A lysine on a β-strand of our target, an HMA domain-containing protein from Thiohalomonas denitrificans, points toward a pair of antibody aspartates. That antibody, an Fv, is our starting design. Every structure and change in binding here is computed rather than measured.

The target: MVESVSRGFRLREVNDSAIGVAQSLPGVLAARNAGAGKLKVTYDIAETDYRTLQEALRRHGYPGPTGRLQRLRDSWYQFQDENRRANLEHKPACCSKPPPGASRRK

The starting design: VH: EVQLVESGGGLVQPKGSLKLSCAASGFTFSDHVMNWVRQAPGKGLEWVARILIKKHNYATYYADSVKDRFTISRDDSQSMLYLQMNNLKTEDTAMYYCVRNPVDEESGNPIEFMDYWGQGTLVTVSA VL: DIQMTQSTSSLSASLGDRVTISCRASQDIDDDLNWYQQKPDGTVKVLIYYADKLYSGVPSRFSGSGSGTDYSLTISNLEQEDIATYFCQQEQQTPLTFGGGTKLEIK

In silico complex, binder last:
Amino acid sequence: MVESVSRGFRLREVNDSAIGVAQSLPGVLAARNAGAGKLKVTYDIAETDYRTLQEALRRHGYPGPTGRLQRLRDSWYQFQDENRRANLEHKPACCSKPPPGASRRK
Amino acid sequence: EVQLVESGGGLVQPKGSLKLSCAASGFTFSDHVMNWVRQAPGKGLEWVARILIKKHNYATYYADSVKDRFTISRDDSQSMLYLQMNNLKTEDTAMYYCVRNPVDEESGNPIEFMDYWGQGTLVTVSA
Amino acid sequence: DIQMTQSTSSLSASLGDRVTISCRASQDIDDDLNWYQQKPDGTVKVLIYYADKLYSGVPSRFSGSGSGTDYSLTISNLEQEDIATYFCQQEQQTPLTFGGGTKLEIK
């Protein structure tokens, strides 16, 4: 089961190089300049998450701003990604391959 | 000119199967993310499935209501989009639209909205 | 899943009027909001993408606005061809979801 999400990454500078870096990162499906210092990235939440991508961008020379509001937004996005990933892990597999185990219902 | 022509709709019984096709022309099909969207009679629009391009290994995404029953696929060499529908239910009765995402002309990257819609093909699931 | 709500299902206005159609998301969608027009014959076209960007060839009397959870489509100087049902749709996450639609009629 695969799910994707688009989130804005606030960066000090968004240019073609930043877009290219984001597009090369594992789990990234699309990246675009959304204006006003925002890089919009679409990614597979089973393969990566907000903080993993944020750190990768920072390591490649694209840090974001700091501050209390930014940290709250970062934490909220990461919380949502973790919650969505956790829900994927708890949903049963589809009918063609019933869940393994001693107790089954069909 | 861009054209998306759906076919393969029809009357089918519950638990049956049907395969929809969409023939694309007038653009470079392999560069575009593709979707299926449906509309039950007298109801609103419901996104069904999306398939990405070769660069992203043709990754697929589905609405919860069709997951594990429907399979979206594409043949870039023939410019064809498909929807295999298995274990059909009466609530799957709808007009099914083939829908394209645009591509940014400067970068060549897919853009995430649905810009061209076909005329639709009707699927009726009735006992 | 993100639920999209268009609280007005039907709207009546006169030629030349300005109308505003509202759309609310069940969570912040960060401007990943598109607007579509479905004509009575079933034909669907995109009008606005990313909340406020006008698609090529769409008349400038259409505009989009909003942020966070609350978005609007504004149609100024209504014309007869604007008789249609208008849908908002969120692109922030799968499953992609549409609002229930707002049917616009001209008196």

Numbering runs sequentially along each chain. The lysine is target K40, part of a basic patch with R32 and K38 that faces the light chain. The light chain's CDR-L3 pairs with the target strand at S4 and S6, while the heavy chain covers target L29. Each step tests a mutation against the reference, the best design so far.

We begin with heavy S107N in CDR-H3, where the serine makes no lasting contact. This binder should hold the target more avidly than the starting design. The asparagine makes no lasting contact either, but the pose shifts and light Q92 gains a hydrogen bond to the backbone of target S6, so the benefit is probably indirect. S107N joins the reference.

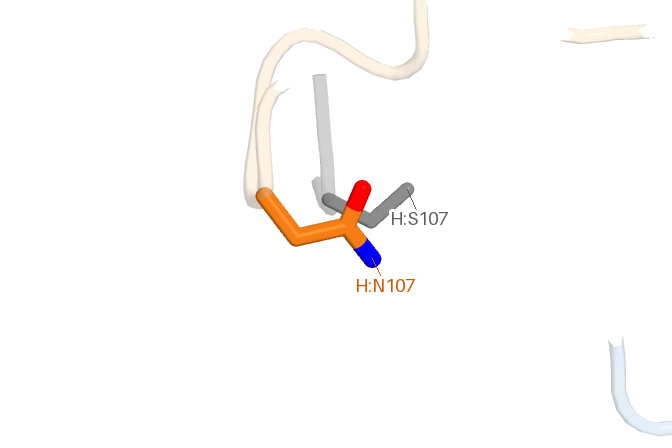
Heavy S107N, with no target residue near enough to draw; close-ups show old side chains in gray, new ones in orange and target residues in blue. In every panel, a dashed line is a polar contact in that particular model; a bond that most other predictions lack is treated as absent in the text.

Consider light Y50F in CDR-L2, where the tyrosine rests against target R32. Predicted affinity drops sharply, and no reliable pose emerges. Only the hydroxyl is gone, which suggests that a polar group matters beside the arginine.

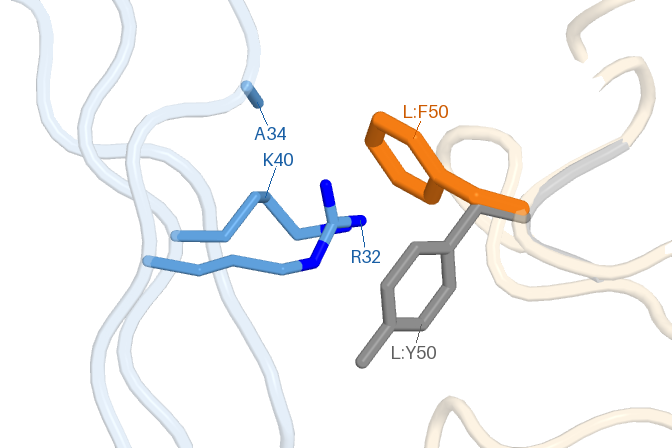
Light Y50F, laid onto the earlier pose, with target R32, A34 and K40.

Light D30Y replaces a CDR-L1 aspartate that forms salt bridges with target K38 and K40 and hydrogen-bonds to K40 through its backbone. The variant is predicted to lose much of its affinity. Its placement is uncertain, but a bulky neutral ring is presumably a poor substitute for a carboxylate between lysines.

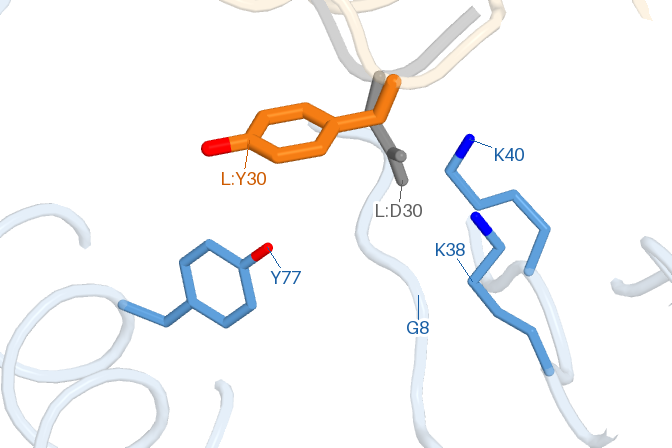
Light D30Y with target G8, K38, K40 and Y77.

Next is light T94I in CDR-L3. The threonine's backbone hydrogen-bonds to target R84 and to the backbone of S4, which its hydroxyl also engages. Think of this as a large downgrade to predicted binding. The complex cannot be modelled with confidence. Isoleucine keeps the branched shape, so the missing hydroxyl or the added bulk is the likely cause.

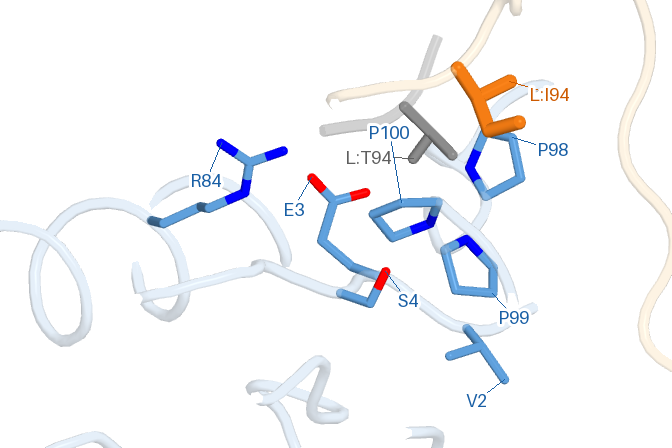
Light T94I with target V2, E3, S4, R84 and P98 to P100.

Light Y50N swaps the ring lying against target R32 for a small amide. This binder is expected to bind less avidly than the reference. The asparagine hydrogen-bonds to R32, but the packing is gone, as is the bond light Q92 had gained to the backbone of target S6. Polarity alone seems insufficient.

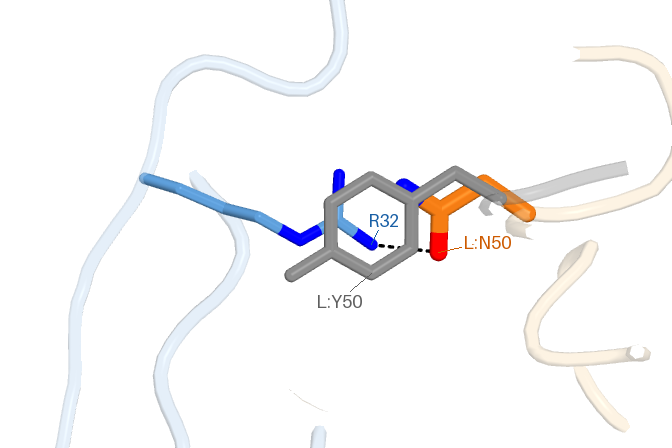
Light Y50N with target R32.

Consider light T94M, at the threonine that bonds to target S4 and R84. Computed affinity falls steeply, with no trustworthy pose. Methionine is flexible where isoleucine is branched, yet both are larger than threonine and lack its hydroxyl. This spot appears to need something small and polar.

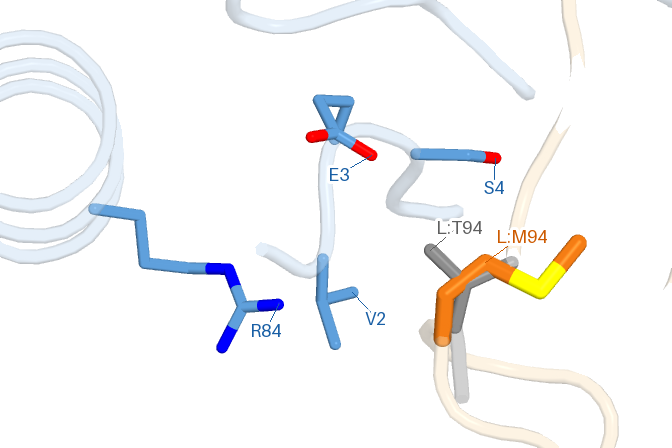
Light T94M with target V2, E3, S4 and R84.

Light Y50L puts an aliphatic side chain where the tyrosine meets target R32. The variant loses a great deal of predicted affinity. The pose moves, the leucine only grazes target A34, and heavy E112 loses its hydrogen bond to target T42. With neither a flat face nor a polar group, leucine probably offers the arginine little.

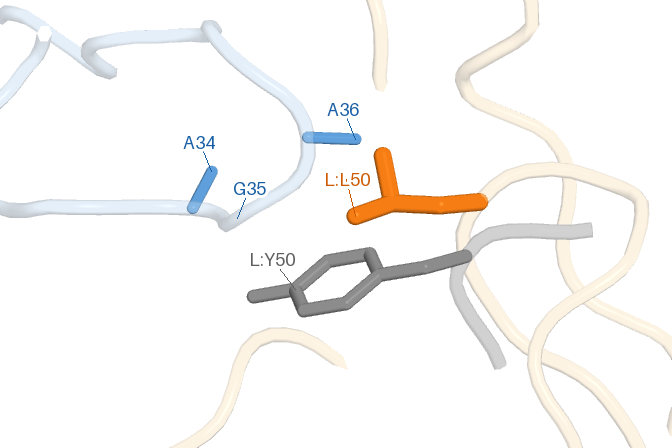
Light Y50L, with the old binder laid onto the new pose, beside target A34, G35 and A36.

Heavy L52F enlarges a CDR-H2 residue that packs against target L29. Think of it as an upgrade to modelled binding. The phenylalanine keeps that contact, and heavy Y61 in the framework now leans on target D44. The broader ring may fill this hydrophobic spot better and help settle its neighbours. The reference now carries S107N and L52F.

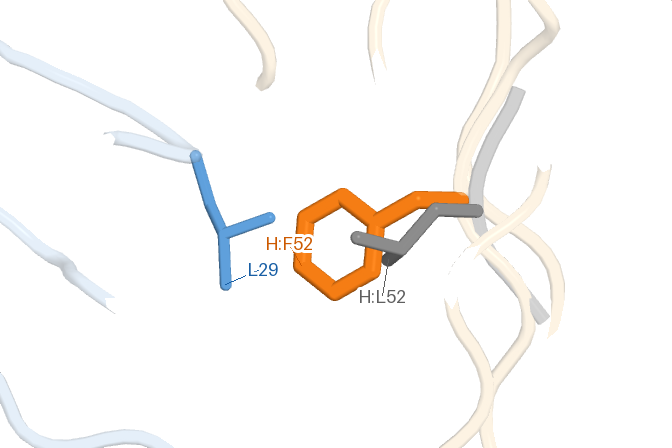
Heavy L52F with target L29.

Heavy P110T changes a CDR-H3 proline that just brushes target L29 and A30. This binder should bind about as avidly as the reference. The threonine skims only A30, so the position seems to contribute little, and the proline stays.

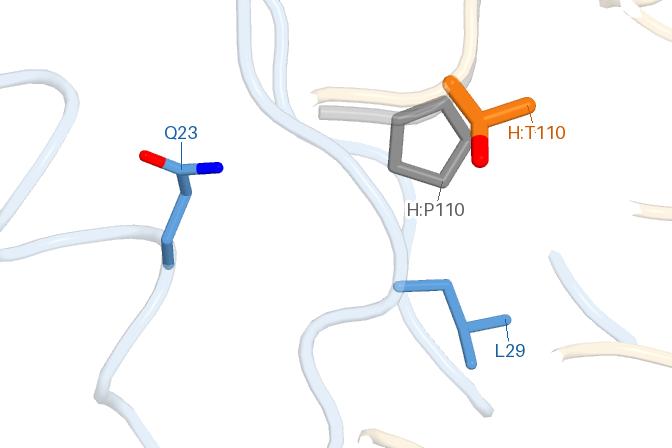
Heavy P110T with target Q23 and L29.

Consider heavy E105K, a charge reversal at a CDR-H3 position with no persistent target contact. Predicted affinity is neither appreciably raised nor lowered. The lysine also finds no partner, so the charge is probably too remote to matter. The reference stands.

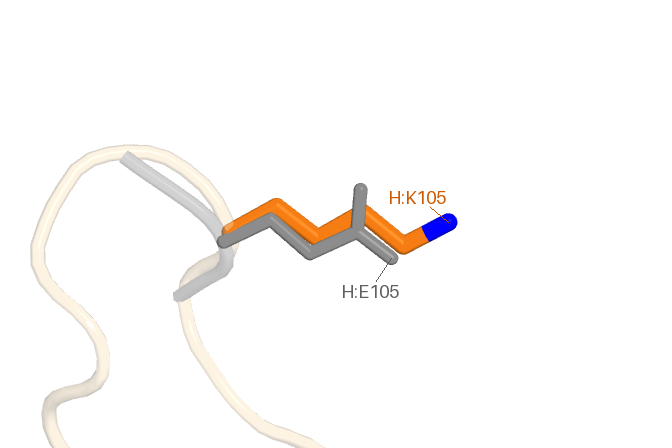
Heavy E105K, with no target residue near enough to draw.

Light D30R reverses another charge, at the aspartate paired with target K38 and K40. The variant suffers a large loss of predicted affinity. The arginine keeps the backbone bond to K40 and hydrogen-bonds to target Y77, but the salt bridges vanish. Together with D30Y, this suggests that the lysines want a compact, negatively charged partner here.

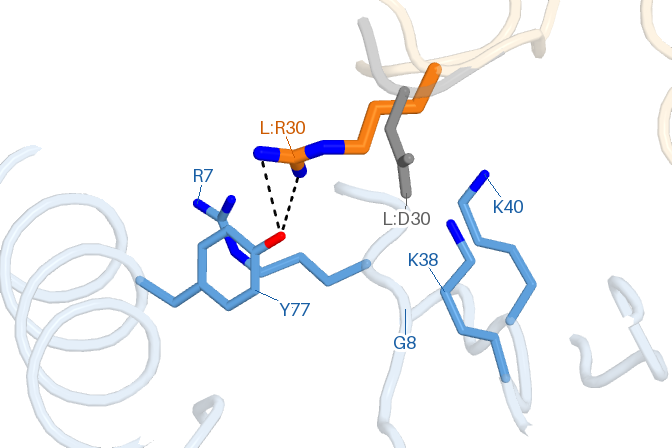
Light D30R with target R7, G8, K38, K40 and Y77.

Heavy V103G removes a CDR-H3 side chain that has no regular contact with the target. Think of it as roughly neutral for predicted binding. Glycine stays clear of the target too, and any added flexibility appears harmless. It is not carried forward.

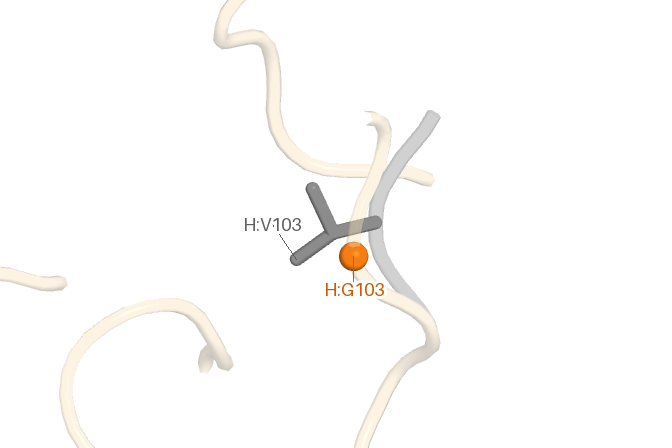
Heavy V103G, with no target residue near enough to draw.

Next door, heavy D104N neutralizes an aspartate that likewise has no steady partner. The binder is expected to match the reference, which remains unchanged. The asparagine picks up no contact, again suggesting that this stretch of the loop does little to grip the target.

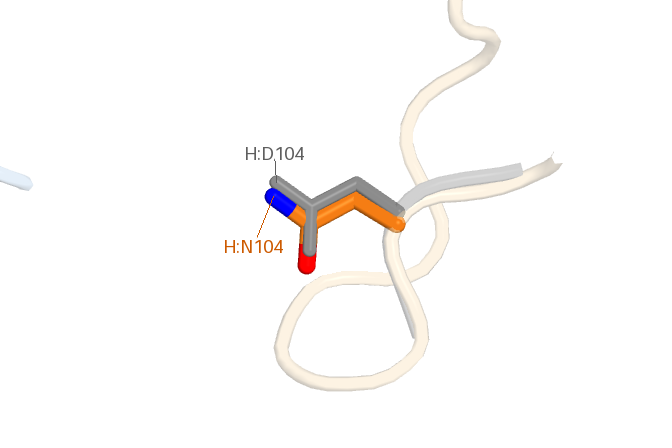
Heavy D104N, with no target residue near enough to draw.

Consider light D32S, at the CDR-L1 aspartate that forms salt bridges with target R32 and K40. Computed affinity is about level with the reference. The serine hydrogen-bonds to K40 and light D30 now packs against that lysine, while heavy E112 stops packing on target T42. The new contacts may offset the lost charge, so a salt bridge in a model need not be essential. We keep the aspartate.

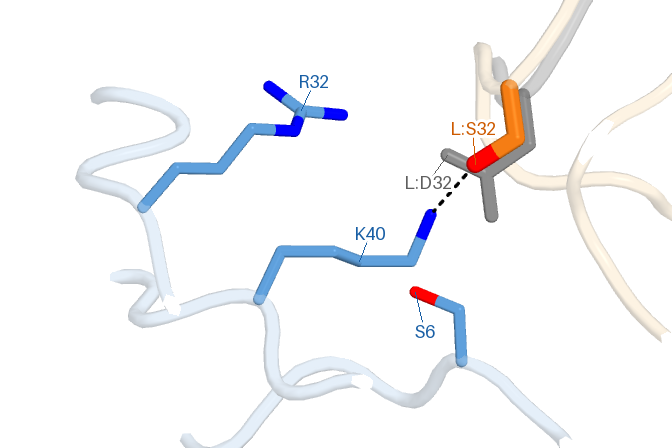
Light D32S with target S6, R32 and K40.

Light Y50W replaces the tyrosine, which in the current reference both packs against target R32 and hydrogen-bonds to it. The variant roughly keeps its predicted affinity and is not adopted. Tryptophan retains the packing without the hydrogen bond, and light D30 gains packing against target K40. Like tyrosine, and unlike the other replacements, it combines a broad ring with a polar group, which may be what suits the arginine.

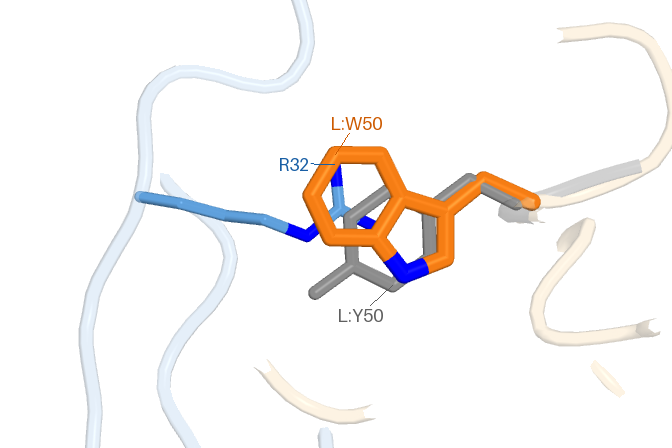
Light Y50W with target R32.

The best design overall carries heavy S107N and L52F. It is predicted to bind far better than the start, although its interface is modelled with only moderate confidence.

Its sequence: VH: EVQLVESGGGLVQPKGSLKLSCAASGFTFSDHVMNWVRQAPGKGLEWVARIFIKKHNYATYYADSVKDRFTISRDDSQSMLYLQMNNLKTEDTAMYYCVRNPVDEENGNPIEFMDYWGQGTLVTVSA VL: DIQMTQSTSSLSASLGDRVTISCRASQDIDDDLNWYQQKPDGTVKVLIYYADKLYSGVPSRFSGSGSGTDYSLTISNLEQEDIATYFCQQEQQTPLTFGGGTKLEIK

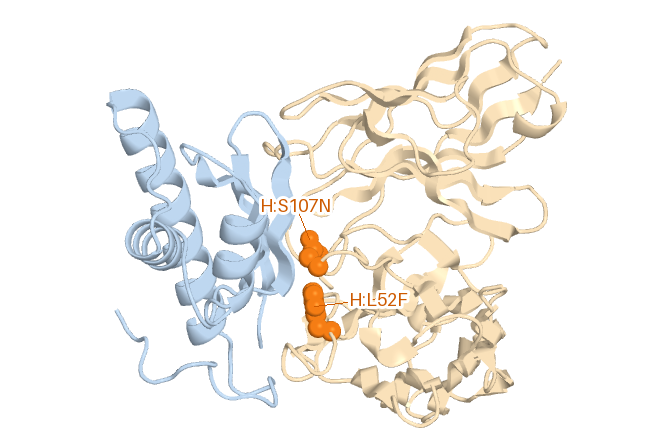
The final complex, with the target in pale blue, the binder in pale orange and the side chains that differ from the start as orange spheres.

So what does this target want? At its basic patch, the predictions favor an aspartate at light 30 for target K38 and K40, and tyrosine or tryptophan at light 50 against target R32. Light 32 accepts either aspartate or serine. Along the target strand at S4 and S6, they favor the backbone pairing by light Q92 and T94, with the small, hydroxyl-bearing threonine preserved. Over target L29, they prefer phenylalanine to leucine at heavy 52.

Heavy H56, Y61, N109 and E112 and light Q93 also contribute contacts in the model, but were never varied. In CDR-H3, asparagine is favored at heavy 107, apparently indirectly, while heavy 103, 104, 105 and 110 tolerate the changes tried. The predictions argue against a bulky neutral or positive residue at light 30, a larger hydrophobic one at light 94, and anything at light 50 that lacks either the ring or the polar group.